Engineer: The target is a macroglobulin domain-containing protein from Dethiobacter alkaliphilus, possibly just one domain of it: MQQPIKLSANTNQSSYAAMEAVTVTIYARRNGDPAPSEQISLAVFRPTGTRTYRTKVHTDKNGICHTVFHLDARDITGSYSVEARASDGSLALTSFLVI

The starting design is a 72-residue minibinder: QNYLSNLQRQIRAFIQEFQKEEGVPLSLEEIAEVFRRVFAELQKRGGPLSPEAIRRIIREFIREVKRRRASQ

Predicted structure:
């Protein structure tokens, strides 16, 4: 039986201003080893709960993937949420602040 | 709407409720810390949190803020 994927997700900063680029990095491991070629669904939500960004990415040979998106000049301030989900349903959550 | 979107709305509603109850308005940074704590607990358990568990986390944090401000 294959072990479940363990995900973690980070943003490159804990807080951002309007118009800044946000880099999300996702790490996937299985049984302590990198999990390459895993499809990761990423979604980012505004404080209101509406989705501001969505993408699908694949982990590289080191079990890592990156994506970059830009905050809009009119994005509201507050706590944004990041959801990363692997194909087996494994989940990672993180957040960042927009000031 | 998905699970995370609904969770965010629930957290915000509970924050508003407890700010009113405790008389402690939270800063943007303090609100962000509430989200980090709820997300950490959710990941630790590996499954959804009950509304009661979320309420406990938020109430405990707001009382920490209240105590911290009282000592300044």

Where does it sit?

Analyst: Two binder helices lie against the target's strands. Helix 1 covers target Phe45, Ser81 and Glu83 and reaches the Pro47 to Gly49 loop, while helix 2 follows target Ala92 to Leu97. Every structure and every change in binding here is a prediction, with no measurement behind it. Each step is compared with the baseline, the best design so far.

Engineer: What does Ser5Ala/Gln8Pro/Leu28Pro/Leu42Met do?

Analyst: In helix 1, Ser5 hydrogen-bonds to the backbone of target Gly49, and Gln8 to target Ser81 and the Arg46 backbone. In helix 2, Leu28 rests on target Leu97 and Leu42 on target Leu93. Predicted affinity decreases, and no reliable pose emerges. Two helix-disrupting prolines are plausible culprits, though nothing isolates them.

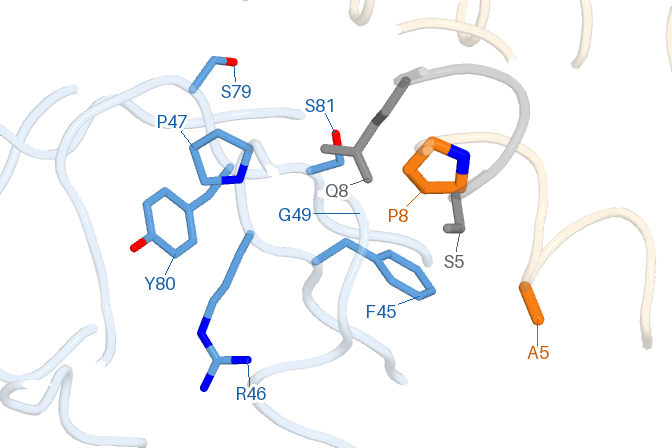
Gln8Pro and Ser5Ala near target Arg46, Gly49 and Ser81, with old side chains gray, new ones orange and target residues blue. Throughout, dashed lines are the polar contacts of just the one model drawn; the description keeps to bonds found in a majority of the models.

Engineer: And Asn2Tyr/Gln8Ala/Arg12Asn/Leu28Tyr?

Analyst: Asn2, just before helix 1, contacts target Phe45, and Arg12 bonds to the backbone of target Pro47. Gln8 and Leu28 sit as before. This is a predicted loss, with the placement uncertain. Shortening Gln8 and Arg12 may put the target's backbone out of reach.

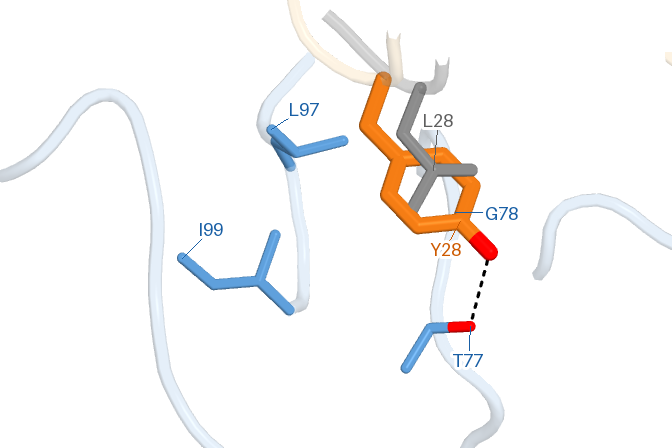
Leu28Tyr beside target Thr77, Gly78 and Leu97.

Engineer: What about Glu29Met/Gln43Met, both in helix 2?

Analyst: Glu29 grazes target Leu97, while Gln43 lies against target Ala92 and bonds to the Leu93 backbone. The variant is predicted to bind worse and has no dependable pose. Methionine lacks glutamine's amide, so that lost bond may contribute.

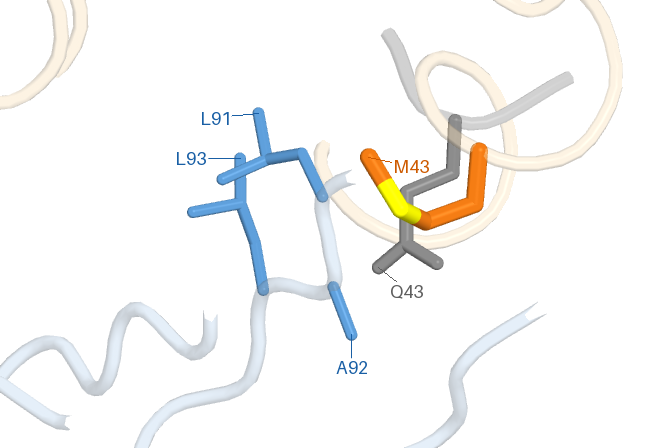
Gln43Met beside target Leu91, Ala92 and Leu93.

Engineer: How does Arg36Gln fare?

Analyst: Arg36, in helix 2, only brushes target Ser95. Predicted affinity increases, and Gln36 joins the baseline. It hydrogen-bonds to both the side chain and the backbone of that serine, so a shorter, neutral amide seems to fit here better than arginine.

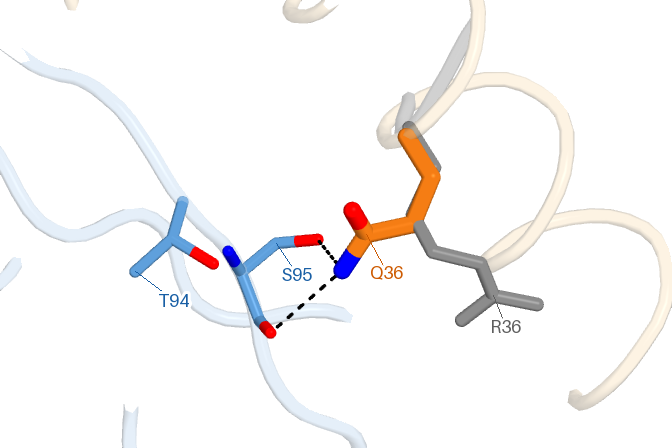
Arg36Gln beside target Thr94 and Ser95.

Engineer: What comes of Leu4Phe/Glu29Arg/Gln36Val/Leu42Met?

Analyst: Leu4, early in helix 1, nestles among target Phe45, Ser81, Glu83 and Leu93. Glu29 now rests on target Leu97, Gln36 holds target Ser95, and Leu42 meets target Leu93. The predicted loss is large, and the pose unresolved. Valine cannot make Gln36's bonds and phenylalanine may crowd its site, but the effects are entangled.

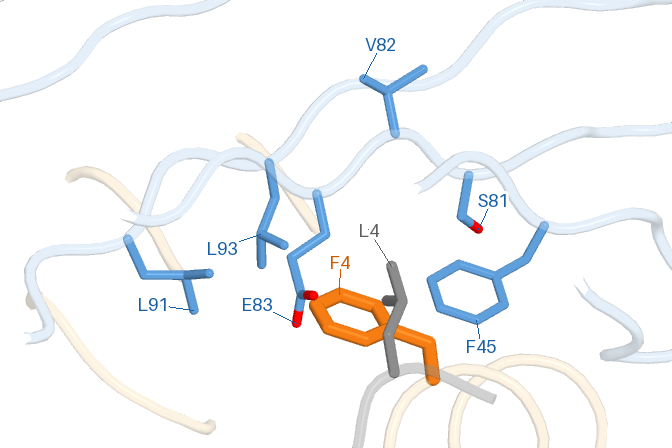
Leu4Phe among target Phe45, Ser81, Glu83 and Leu93.

Engineer: And Leu4Phe/Leu28Met?

Analyst: Leu4 occupies that same site, and Leu28 now only skims target Thr77, Gly78 and Leu97. Predicted affinity is much lower, with no trustworthy pose. Since Leu28 touches so little, I suspect the ring at position 4 is too bulky, though it never appears alone.

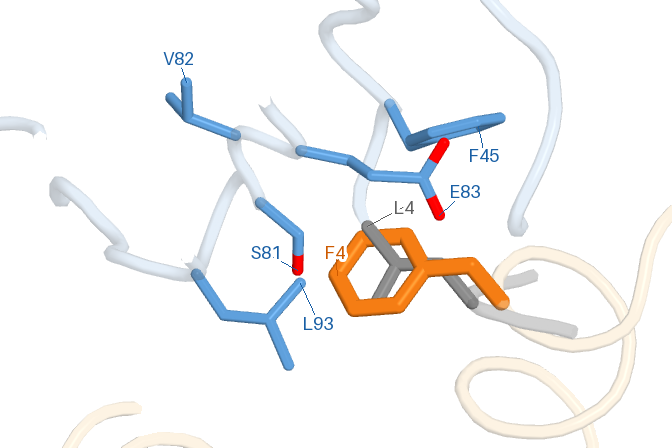
Leu4Phe against target Phe45, Ser81, Val82 and Leu93.

Engineer: Phe35Tyr adds just a hydroxyl. What happens?

Analyst: Phe35, in helix 2, lies against target Ser79. The variant is far inferior by the score, and its docking is uncertain. This substitution alone is responsible. The hydroxyl may lack room, or be buried without a hydrogen-bond partner.

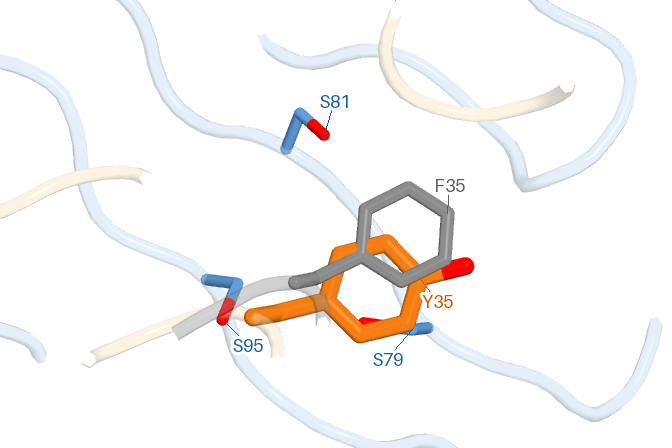
Phe35Tyr near target Ser79, Ser81 and Ser95.

Engineer: What about Leu28Ile/Gln43Leu?

Analyst: Leu28 is marginal to the interface, whereas Gln43 touches target Ala92 and bonds to the backbone of target Leu91 and Leu93. Predicted affinity decreases sharply, leaving no clear pose. Leucine's side chain cannot hydrogen-bond to a strand, and branched isoleucine suits helices less well than leucine, so either could matter.

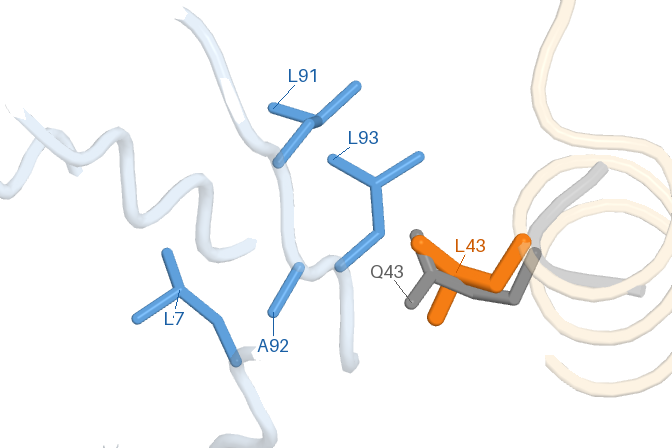
Gln43Leu, overlaid on the baseline pose, near target Leu7, Leu91, Ala92 and Leu93.

Engineer: How about Arg12Asp/Glu29Gly?

Analyst: In this baseline, Arg12 bonds to the backbone of target Pro47 and Thr48, and Glu29 leans on target Leu97. The pair is predicted to bind much worse, without a settled pose. Aspartate cannot donate hydrogen bonds to backbone carbonyls as arginine does, and glycine may loosen helix 2.

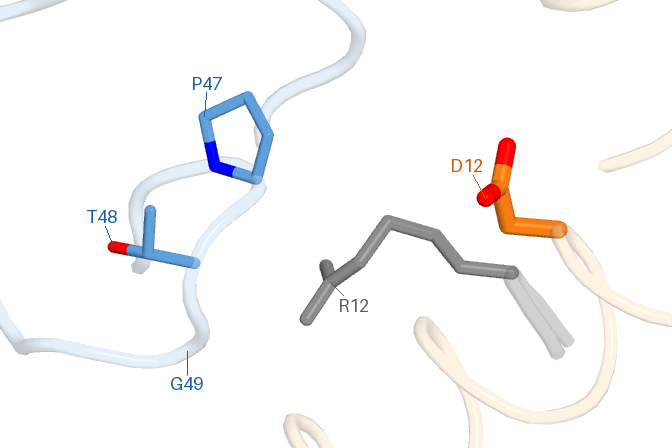
Arg12Asp beside target Pro47, Thr48 and Gly49.

Engineer: And Gln8Glu/Leu28Met?

Analyst: Gln8 bonds to target Ser81 and the Arg46 backbone, while Leu28 remains peripheral. A large predicted loss follows, with no convincing placement. Glutamate keeps the shape but trades a hydrogen-bond donor for a negative charge, probably unwelcome beside a backbone carbonyl. Leu28Met could also play a part.

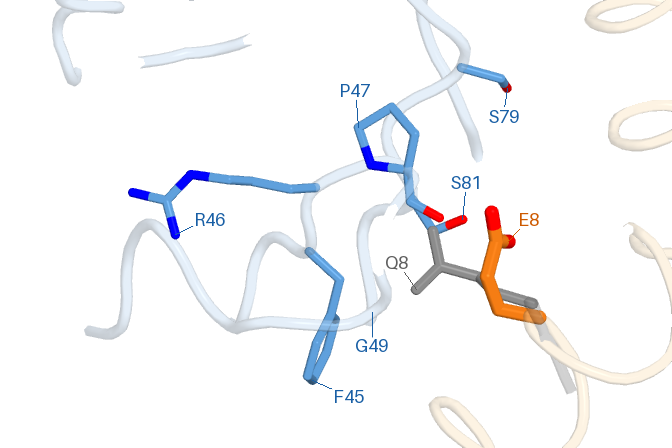
Gln8Glu, overlaid on the baseline pose, near target Arg46, Pro47 and Ser81.

Engineer: What does Asn2Ser/Tyr3Phe/Ala32Tyr/Lys44Glu do?

Analyst: Asn2 contacts target Phe45, and Ala32, in helix 2, contacts target Leu97. Tyr3 and Lys44 make no lasting contact. The variant is superior by the score and becomes the baseline. Tyr32 spreads across target Ser95, Phe96 and Leu97, Ser2 keeps Phe45, Phe3 grazes target Glu83 and Leu91, and Glu44 stays clear. Binder Leu4 and Gln43 add packing, while Arg12 loses some. Tyrosine covering surface that alanine leaves open is the likeliest reason, but it is not isolated.

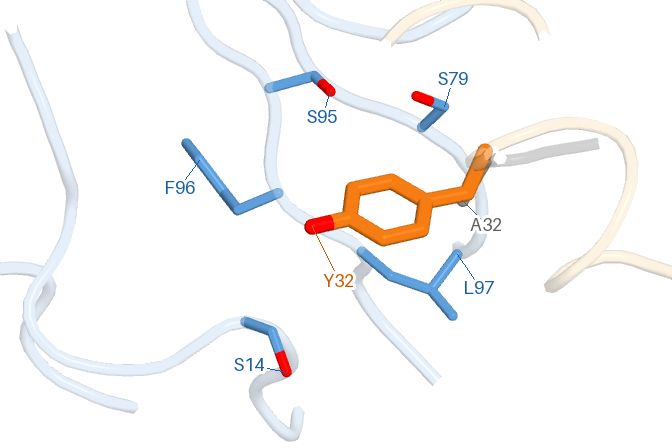
Ala32Tyr beside target Ser14, Ser95, Phe96 and Leu97.

Engineer: What about Leu28Val/Leu42Asp?

Analyst: Leu28 skims target Gly78 and Leu97, and Leu42 rests on target Leu93. Predicted affinity is far lower, and the pose is undetermined. Putting a charge against a hydrophobic leucine is probably costly.

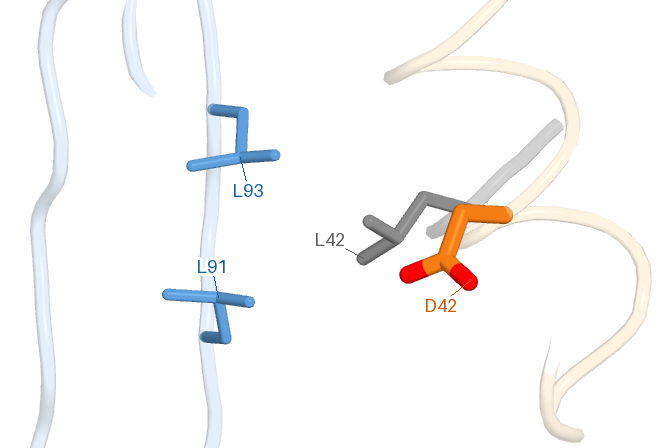
Leu42Asp, overlaid on the baseline pose, near target Leu91 and Leu93.

Engineer: And Ser5Ala/Leu28Val/Leu42Met/Gln43Ala?

Analyst: Ser5 touches target Phe45 and bonds to the Gly49 backbone. Gln43 contacts target Ala92 and Leu93, bonding to the latter's backbone, and both leucines sit as just described. Predicted affinity decreases, although a pose survives. Ala5 keeps only Phe45, Val28 brushes Leu97, Met42 still covers Leu93, and Ala43 loses contact. Binder Phe3 gains packing on target Leu91, which apparently cannot offset the missing hydrogen bonds. Val28 evidently permits a pose, strengthening the case against Asp42 in the previous step.

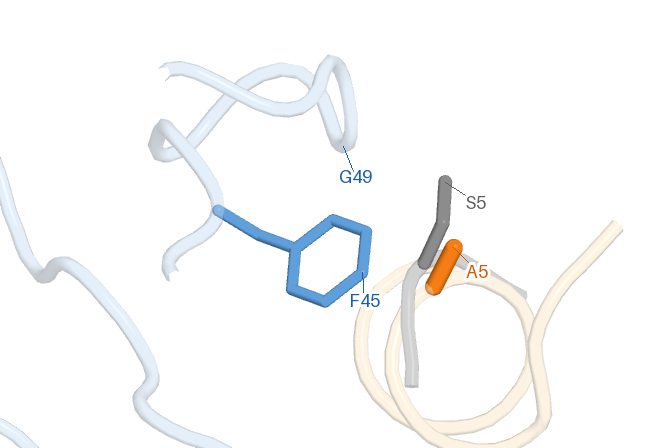
Ser5Ala beside target Phe45 and Gly49.

Engineer: How does Phe35Thr/Gln36His/Phe39Leu/Gln43Trp fare?

Analyst: These make up much of helix 2's binding face. Phe35 meets target Ser79, Gln36 bonds to target Ser95, Phe39 spans target Ser81 and Leu93 to Ser95, and Gln43 holds the Leu93 backbone. The design is predicted to bind far worse, with no credible pose. Losing both phenylalanine rings probably hollows out the interface, though blame cannot be apportioned.

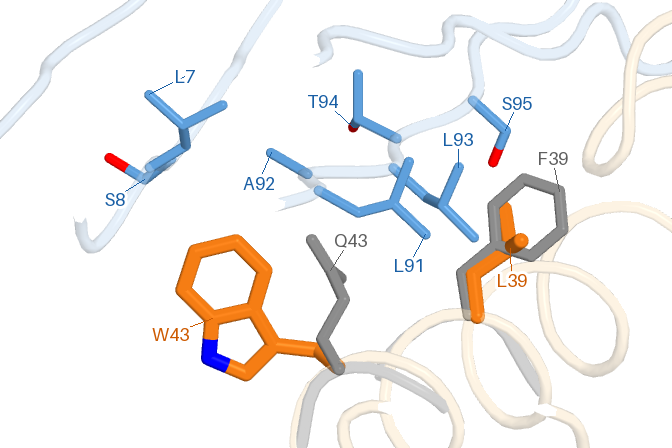
Gln43Trp and Phe39Leu, overlaid on the baseline pose, along target Leu91 to Ser95.

Engineer: And Phe39Asn/Gln43Met?

Analyst: Both original residues lie along the target strand around Leu93, Phe39 by packing and Gln43 also by hydrogen bonding. The result is a large predicted loss and an unreliable pose. Small, polar asparagine probably cannot replace the ring's broad contact, and methionine again removes the amide.

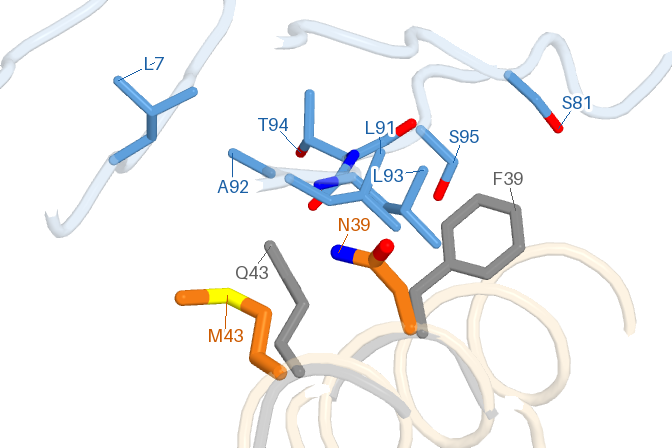
Phe39Asn and Gln43Met, overlaid on the baseline pose, near target Ser81, Ala92 and Leu93.

Engineer: What comes of Leu4Ala/Leu42Val?

Analyst: Leu4 contacts target Phe45, Ser81, Val82, Glu83 and Leu93, and Leu42 also rests on Leu93. Predicted affinity is much higher, and both substitutions are kept. Ala4 still touches Phe45 and Glu83, and Val42 keeps Leu93. The backbones of binder Phe3 and Ala4 now hydrogen-bond to target Glu83, and Phe3 settles onto target Leu91 and Leu93.

Smaller side chains may let the start of helix 1, with its free backbone NH groups, approach the carboxylate. That fits the predicted losses with Phe4, though the two substitutions are not separated. The predicted gain comes despite losing binder Ser5's contact with Gly49, Gln8's packing on Ser81 and Gln36's bond to Ser95.

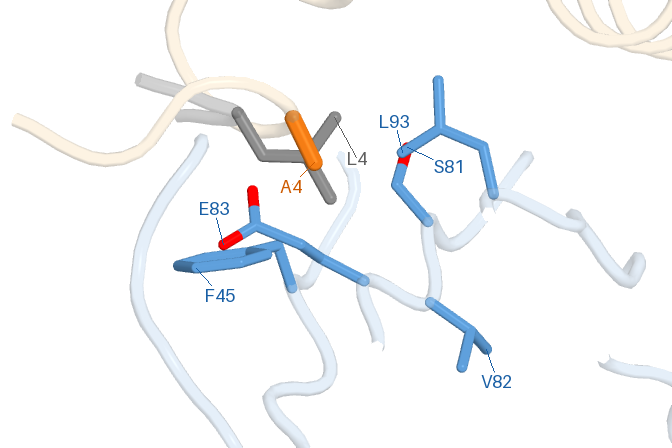
Leu4Ala among target Phe45, Ser81, Glu83 and Leu93.

Engineer: Which design is best overall?

Analyst: That one, carrying Asn2Ser/Tyr3Phe/Leu4Ala/Ala32Tyr/Arg36Gln/Leu42Val/Lys44Glu. It has a confidently modelled interface and is predicted to bind far better than the starting design: QSFASNLQRQIRAFIQEFQKEEGVPLSLEEIYEVFQRVFAEVQERGGPLSPEAIRRIIREFIREVKRRRASQ

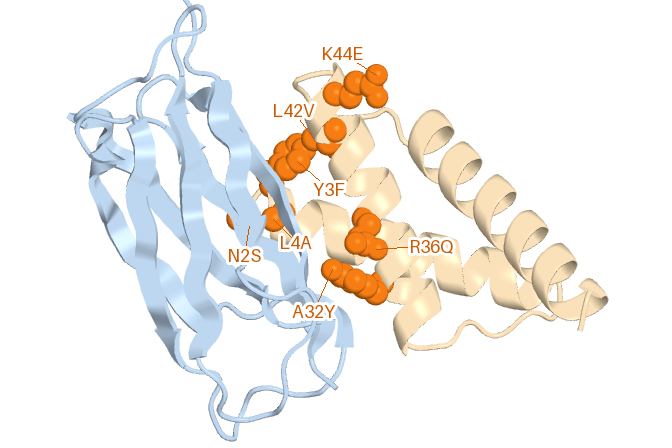
The final complex, with the target pale blue, the binder pale orange and side chains that differ from the start as orange spheres.

Engineer: So what does this target want from a binder?

Analyst: The predictions favor nonpolar cover over its strands, together with hydrogen bonds to its exposed backbone. On helix 1, that means a small residue at position 4, Phe3 on target Leu91 and Leu93, and backbone within reach of target Glu83. Long hydrogen-bond donors suit positions 8 and 12, where glutamine reaches target Arg46, Pro47 and Ser81, and arginine reaches Pro47 and Ser79.

On helix 2, they favor phenylalanine at 35 over target Ser79 and at 39 over Ser81 and Leu93 to Ser95. Tyrosine at 32 covers target Ser95 to Leu97 and, in the final design, also touches Ser14 and bonds to the Ser95 backbone. Position 42 suits a compact hydrophobic side chain, and 43 a glutamine, which ends up bonding to the backbone of target Leu7 and Leu93. Glutamine is preferred to arginine at 36, although its bonds do not persist.

The predictions disfavor tyrosine at 35 and, less certainly because other substitutions accompany them, bulk at 4, acidic residues at 8, 12 or 42, loss of the ring at 39 or the amide at 43, and prolines within the helices.